# Shaping a nanobody against a helix-turn-helix domain

A tryptophan, set in a helix near the start of the target's chain, presented its broad indole ring among aliphatic and charged neighbors. The target was an HTH cro/C1-type domain-containing protein from Lacticaseibacillus, and the binder was a 126-residue nanobody. Nothing here was measured: every structure was predicted, and every outcome came from a computed assessment of the interface.

Target sequence: MIYLLVWLKDKREAMGKTQKEIAEMAGLNRVAYNQYENGVRHPNVAAAKKIGKAMDFDWTLFFADEGNTSTPSRKQVVKEA

Starting nanobody: QVQLVESGGGLVQAGGSLRLSCAASGRTSSTYTMGWFRQAPGKEREIVGAILPLIKFNYYADSVRGRVTISRDYAQNTVYLQMNSLKPEDTAVYYCAANTSRNPSRAYIPEGYDYWGQGTQVTVSS

Backbone model:
């Protein structure tokens, strides 16, 4: 189950940036960034590092509950239009 | 273990302001997410806002956005909730909560928080 990354969206909006602007700052394809933010795809380490640098947070937060054990339990946060 | 104690609640006229305090003690950390929640009678506990230090971001629920500010005094281990332009619908018990997880998604719902204060009553009269 891929989870919507509400925190990533909220951080971007707090920065006053569009998805396109963040993708440009991170050196990522805009469609790929959209897919990460909406939970369609999970960023790999390289993408996570680029996003963390662009948005000023530790990229490892993308993997916080995925540690070195079983599939992490996550609370699904769903925002609907 | 973290202990949280809220204070600053009381009775206030609509349009007024209050500042709530949440004193933290025990095994605290500047990296913990700190949240403010509220619960009105007959309603579920809902987020008011949160400080997410690991992503350098303060979240505010739409119902209070523009009227509240969360701040933190690291030297005093205290989190504040400044509430302005209070309305009768803001009447609730307000809770401070702490979350030790590095997962930012846990900041958004009560089940994501590990430690809770006892609550402080805020009553806004018309």
């Amino acid at each position: 189950m891929i989870y919507l990354l509400v925190w990533l969206k909220d951080k971007r909006e707090a920065m006053g940036k569009t998805q396109k602007e963040i993708a440009e700052m991170a050196g990522l394809n805009r469609v790929a960034y959209n897919q990460y933010e909406n939970g369609v795809r999970h960023p790999n380490v390289a993408a996570a590092k680029k996003i963390g640098k662009a948005m000023d947070f530790d990229w490892t937060l993308f993997f916080a509950d995925e540690g070195n054990t079983s599939t992490p339990s996550r609370k699904q946060v769903v925002k609907e239009a | 273990q973290v202990q949280l104690v809220e204070s600053g609640g009381g009775l206030v006229q609509a349009g007024g302001s209050l500042r709530l305090s949440c004193a933290a003690s025990g095994r605290t950390s500047s990296t913990y997410t700190m949240g403010w929640f509220r619960q009105a009678p007959g309603k579920e506990r809902e987020i008011v806002g949160a400080i997410l230090p690991l992503i350098k971001f303060n979240y505010y629920a739409d119902s209070v956005r523009g009227r509240v500010t969360i701040s933190r005094d690291y030297a005093q281990n205290t989190v504040y909730l400044q509430m302005n332009s209070l309305k009768p619908e803001d009447t609730a018990v307000y809770y401070c909560a702490a979350n030790t997880s590095r997962n930012p998604s846990r900041a958004y719902i009560p089940e994501g928080y590990d430690y809770w204060g006892q609550g402080t009553q805020v009553t806004v009269s018309s």

Residues are numbered sequentially along each chain, without an antibody numbering scheme. The binder's CDR2 and CDR3 loops met around that tryptophan, target Trp7. Each variant was built on the working design, the best so far, and compared with it.

## p.Leu54Arg + p.Phe57Trp

In CDR2, binder Leu54 rested on target Leu61, while binder Phe57 lay against target Asp10, Lys11 and Ala14. The double replacement ranked far lower. Both new side chains kept those partners, but binder Lys56 lost its backbone hydrogen bond to target Lys11. Either a charge beside leucine or a bulkier ring may have strained the loop.

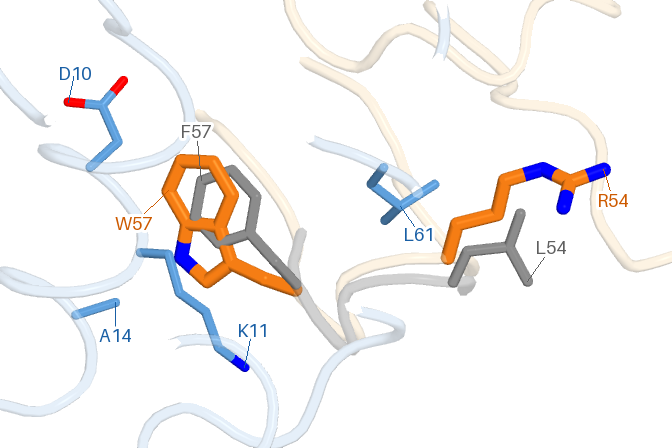
The p.Leu54Arg + p.Phe57Trp variant by target Asp10, Lys11, Ala14 and Leu61, with old side chains gray, new ones orange and target residues blue. Here and below, any dashes link polar atoms that lie close in one sampled model; the discussion ignores those that don't recur across predictions.

## p.Tyr108Gly

Tyr108, in the binder's CDR3, covered target Val6, Trp7 and Asp10 and hydrogen-bonded to that aspartate. Glycine was predicted to be severely damaging, and the binder could no longer be placed reliably. Losing both the ring's surface and its hydroxyl probably removed an anchor.

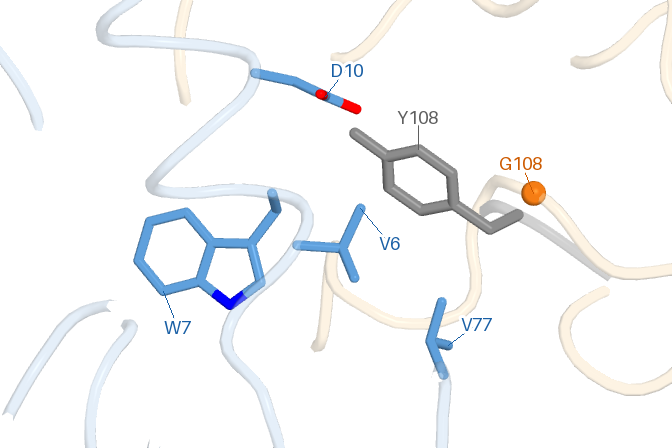
The p.Tyr108Gly variant laid onto the earlier pose, near target Val6, Trp7, Asp10 and Val77.

## p.Ile55Thr + p.Ser105Tyr

Binder Ile55, in CDR2, nestled against target Trp7 and Phe57, its backbone hydrogen-bonded to target Lys11. Ser105 in CDR3 only grazed Trp7. The calculation strongly disfavored this pair and left the binding arrangement uncertain. Threonine may have been too polar for the aromatic patch, or tyrosine too large for its space.

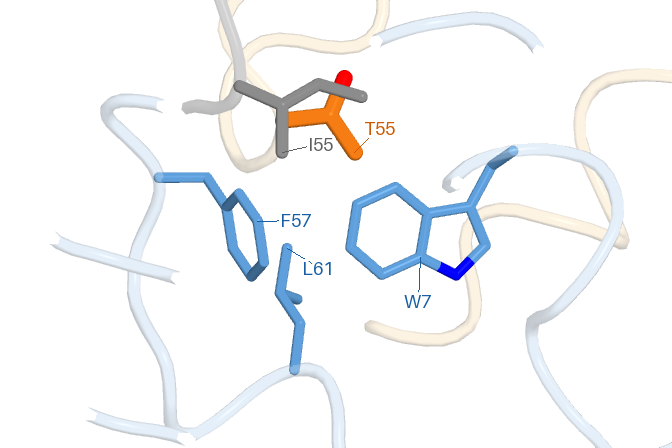
The p.Ile55Thr replacement with target Trp7, Phe57 and Leu61.

## p.Lys56His

The binder's CDR2 Lys56 lay against target Asp56 in a salt bridge, and its backbone hydrogen-bonded to target Lys11. Histidine ranked about the same and was not kept. The binder shifted, and His56 hydrogen-bonded to the backbone of Asp56, suggesting that another polar contact could stand in for the charge pair.

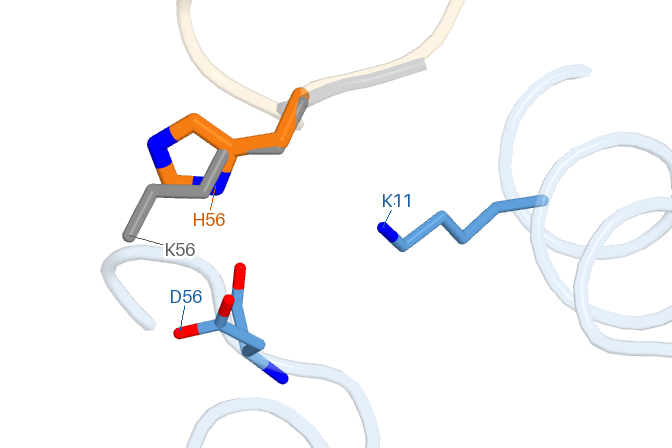
The p.Lys56His replacement with target Lys11 and Asp56.

## p.Ile55His

Here binder Ile55, the partner of target Trp7 and Phe57, was replaced alone. The variant was predicted to bind much more weakly, with no dependable placement on the target. A flat, polar imidazole was probably a poor substitute for branched hydrocarbon against those rings.

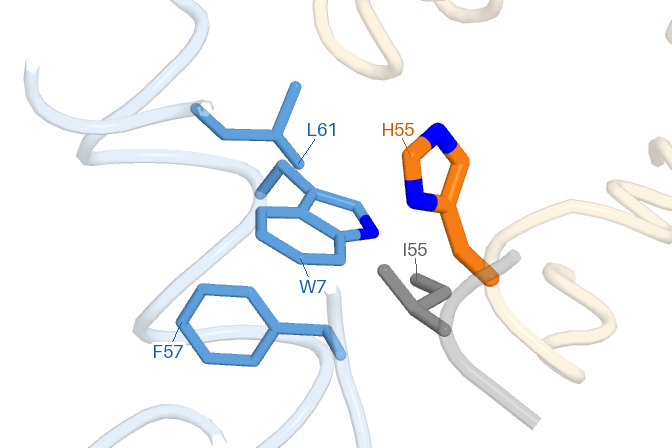
The p.Ile55His replacement with target Trp7, Phe57 and Leu61.

## p.Tyr108Pro

Proline took the place of the binder tyrosine spanning target Val6, Trp7 and Asp10. The ranking fell sharply, and the modelled complex was unreliable. Proline constrains the backbone, but since flexible glycine had also fared badly, the missing tyrosine side chain was the simpler explanation.

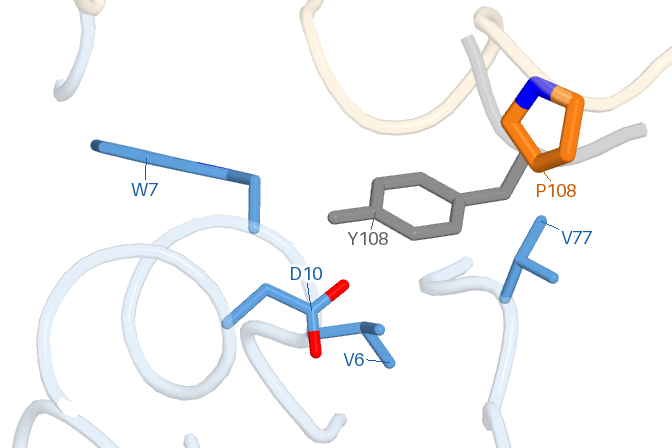
The p.Tyr108Pro replacement with target Val6, Trp7, Asp10 and Val77.

## p.Tyr59Asn + p.Ile109Asp

Binder Tyr59, in CDR2, leaned on target Asp10, whereas Ile109 in CDR3 had no consistent partner. Together the replacements ranked far lower and gave no trustworthy binding geometry. Lost ring packing or a new negative charge next to binder Tyr108 could each have been responsible.

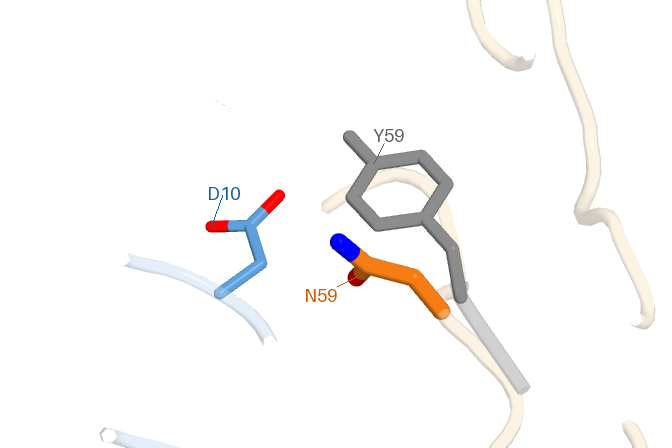
The p.Tyr59Asn replacement laid onto the earlier pose, beside target Asp10.

## p.Ser105Phe + p.Tyr108Ser

Binder Ser105 brushed target Trp7, while Tyr108 engaged Val6, Trp7 and Asp10. This variant was heavily disfavored by the calculation, and its position on the target was doubtful. A ring at 105 apparently could not make up for one removed at 108, and may have done harm of its own.

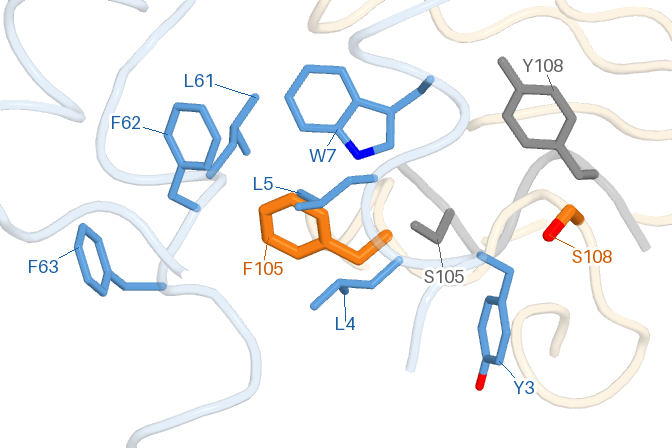
The p.Ser105Phe + p.Tyr108Ser variant with target residues including Tyr3, Trp7, Leu61 and Phe62.

## p.Leu54Phe

Binder Leu54 made a leucine-to-leucine contact with target Leu61. With phenylalanine, the design ranked lower. The ring still reached Leu61, but the binder moved, hinting that shape mattered here as well as hydrophobicity.

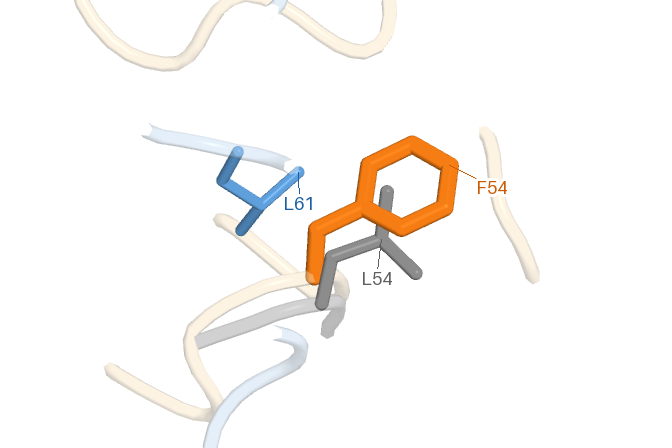
The p.Leu54Phe replacement beside target Leu61.

## p.Pro104Arg + p.Glu111Asp

In the binder's CDR3, Pro104 sat against target Trp7 and Leu61, and Glu111 made no lasting contact. The pair was predicted to be highly damaging, and no credible complex emerged. Exchanging a compact, rigid ring for a long, charged chain on a nonpolar surface was the likelier cause, although it was not tested alone.

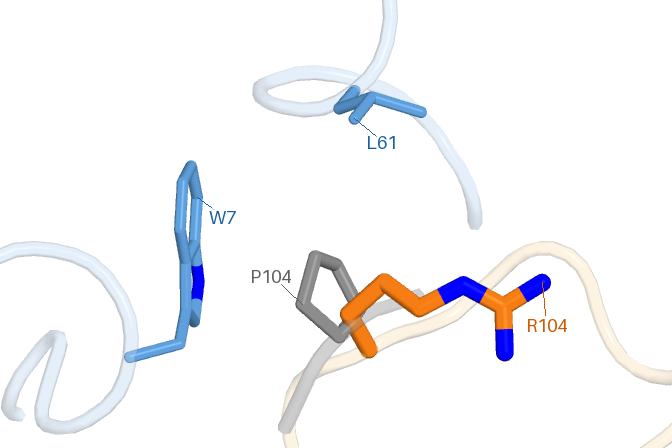
The p.Pro104Arg replacement laid onto the earlier pose, near target Trp7 and Leu61.

## p.Asn99Ser + p.Arg106Tyr

Both positions belonged to the binder's CDR3, where Asn99 had no regular target contact and Arg106 just reached target Asp65. The variant ranked higher and became the working design. The binder shifted, with Tyr106 skimming target Asp65, Gln76 and Val77 and Ser99 still lacking a steady partner. Such light contacts did not explain the gain, and neither replacement could be credited alone.

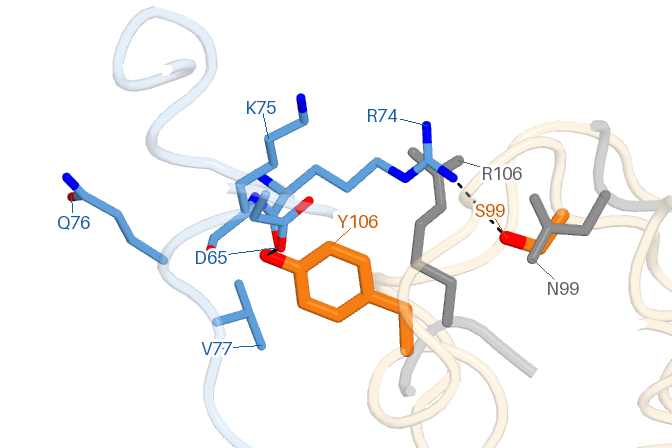
The p.Asn99Ser + p.Arg106Tyr variant with target Asp65, Arg74, Lys75, Gln76 and Val77.

## p.Phe57Met

Binder Phe57 lay along the target helix at Asp10, Lys11 and Ala14. The methionine variant was predicted to bind more tightly, so it was carried forward with Ser99 and Tyr106. Met57 touched the same residues from an adjusted pose. Its flexible chain may have followed the helix surface better than a rigid ring, a reading compatible with the earlier tryptophan variant.

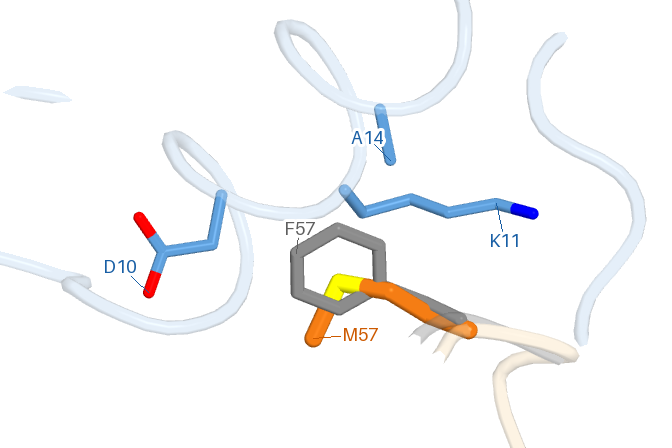
The p.Phe57Met replacement with target Asp10, Lys11 and Ala14.

## p.Tyr106Ala + p.Tyr108Asn

In the new working design, binder Tyr106 rested on target Thr71 and hydrogen-bonded to it, while Tyr108 still held Val6, Trp7 and Asp10. Replacing both tyrosines ranked far lower. In the altered pose, Ala106 had no stable contact and Asn108 scarcely met Asp10. Earlier results cast suspicion on position 108, though this pair could not separate the effects.

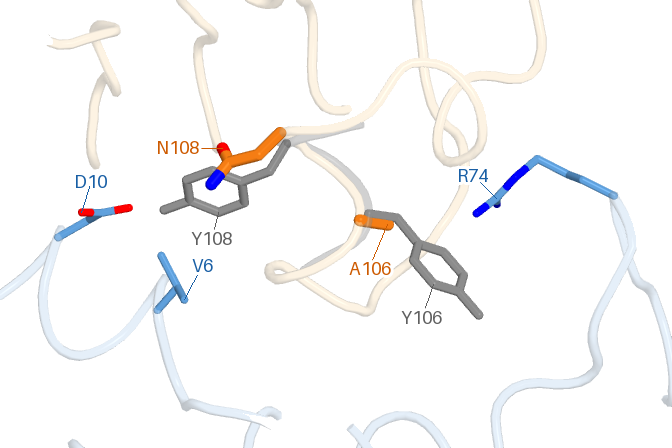
The p.Tyr106Ala + p.Tyr108Asn variant with the old binder laid onto the new pose, near target Val6, Asp10 and Arg74.

## p.Asn103Gln + p.Tyr108Leu

Binder Asn103, in CDR3, now only skirted target Ala64 and Asp65, and Tyr108 lay across Val6, Trp7 and Asp10. The calculation disfavored these replacements by a wide margin. As the binder moved, Gln103 grazed Trp7 and Ala64, Leu108 grazed Asp10, and binder Arg102 lost its hydrogen bond to target Thr60 and its packing against Leu61. Hydrophobicity alone seemed insufficient at 108, although glutamine may have contributed.

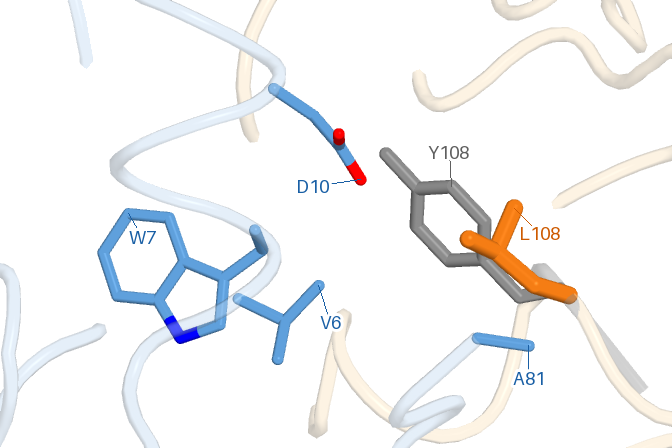
The p.Tyr108Leu replacement with target Val6, Trp7, Asp10 and Ala81.

## p.Tyr106Phe

This replacement removed the hydroxyl from binder Tyr106, the hydrogen-bonding partner of target Thr71. It was predicted to be tolerated, with no clear gain, and Tyr106 stayed. The pose changed and Phe106 found no persistent contact, so the Thr71 interaction probably contributed little.

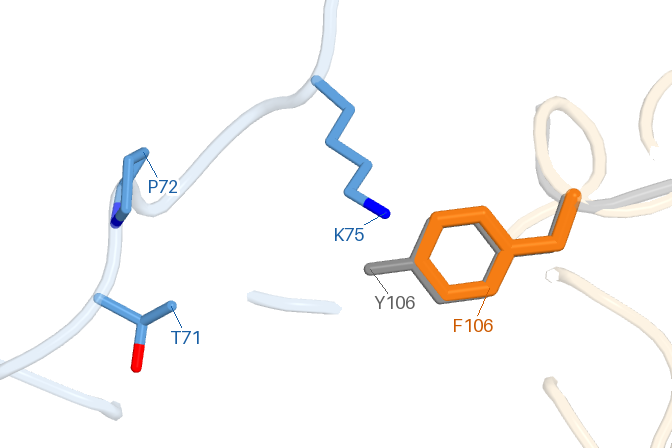
The p.Tyr106Phe replacement with target Thr71, Pro72 and Lys75.

## p.Tyr59Ser + p.Arg102Phe

Binder Tyr59 pressed on target Asp10. Arg102, in CDR3, formed a salt bridge with target Asp58, hydrogen-bonded to Thr60 and lay against Leu61. The double replacement ranked lower. In a shifted pose, Ser59 hydrogen-bonded to Asp10, but Phe102 only brushed Leu61 and Ala64. The new bond presumably did not repay the loss of arginine's polar contacts, tyrosine's packing, or both.

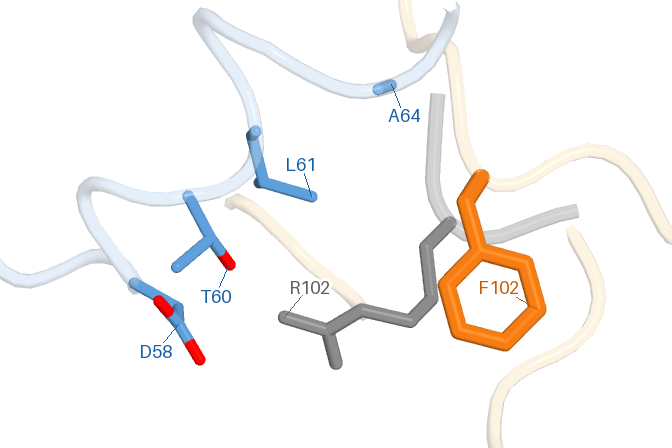
The p.Arg102Phe replacement with target Asp58, Thr60, Leu61 and Ala64.

## p.Ile55Leu

Binder Ile55, still against target Trp7 and Phe57 and backbone-bonded to Lys11, was exchanged for its isomer. The ranking was essentially unchanged, and isoleucine remained. Leu55 kept those contacts and also reached target Leu61. With the accompanying shift, binder Asn103 gained packing and a hydrogen bond with target Asp65, while binder Lys56 lost its backbone bond to Lys11. Unlike the polar residues tried here, leucine preserved the aliphatic bulk this patch seemed to need.

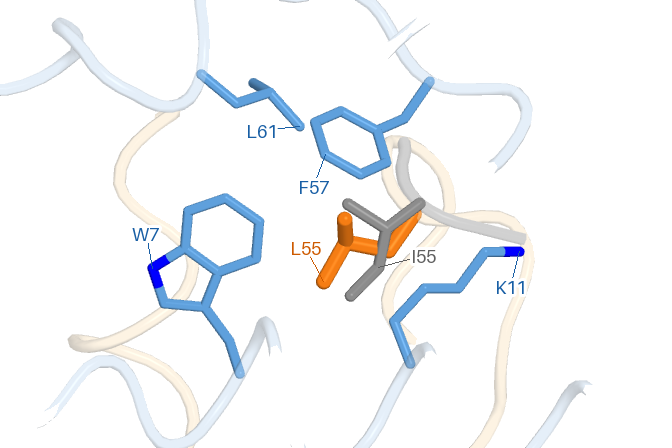
The p.Ile55Leu replacement with target Trp7, Lys11, Phe57 and Leu61.

## p.Tyr106Ala

Binder Tyr106, with its packing and hydrogen bond at target Thr71, was trimmed to alanine on its own. The calculation found little difference, and the working design stood. After a shift, Ala106 lightly touched target Thr71 and Pro72, and binder Ile109 settled against Pro72. The ring thus appeared dispensable, which pointed to p.Tyr108Asn as the main liability in the earlier pairing.

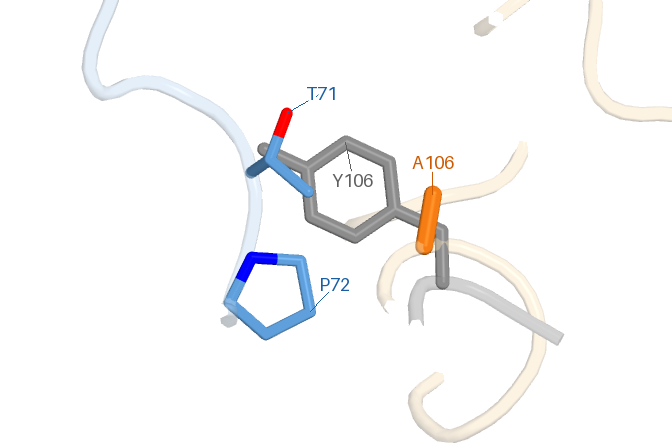
The p.Tyr106Ala replacement with target Thr71 and Pro72.

## The resulting design and the target's preferences

The best design overall carried p.Phe57Met + p.Asn99Ser + p.Arg106Tyr. It ranked far higher than the starting nanobody, and its interface was predicted with confidence.

Final nanobody: QVQLVESGGGLVQAGGSLRLSCAASGRTSSTYTMGWFRQAPGKEREIVGAILPLIKMNYYADSVRGRVTISRDYAQNTVYLQMNSLKPEDTAVYYCAASTSRNPSYAYIPEGYDYWGQGTQVTVSS

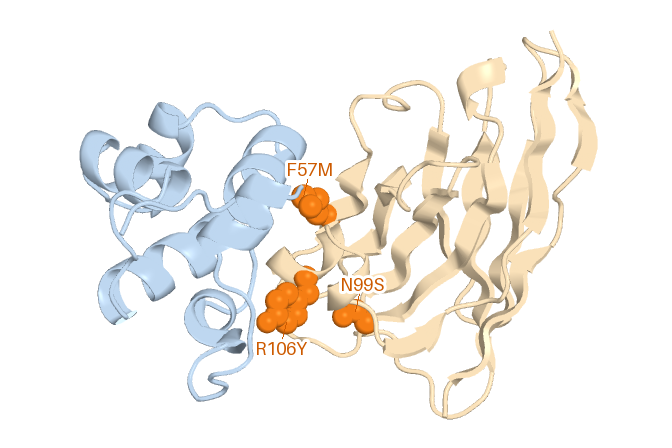
The whole final complex, with the target pale blue, the binder pale orange and side chains that differ from the start as orange spheres.

The predictions favored a close nonpolar fit around target Trp7, Phe57 and Leu61, bordered by polar contacts. Binder position 108 called for tyrosine, whose ring covered target Val6 and Trp7 while its hydroxyl could engage Asp10. Every variant lacking it fared much worse, though no other aromatic was tried. Position 55 suited isoleucine or leucine, position 54 preferred leucine to phenylalanine, and position 57 preferred methionine along target Asp10, Lys11 and Ala14.

On less direct evidence, from paired replacements, the predictions also favored keeping binder Pro104 against target Trp7 and Leu61, Arg102 at Asp58 and Thr60, and Tyr59 on Asp10. The edges allowed more freedom: binder position 56 accepted histidine, and 106 accepted phenylalanine or alanine, so the benefit of Ser99 with Tyr106 was unlikely to rest on the tyrosine's contacts. The changes to avoid, by these calculations, were removing the ring at 108, putting polar or charged side chains against the nonpolar patch, and adding rigid bulk where a slimmer chain already fitted.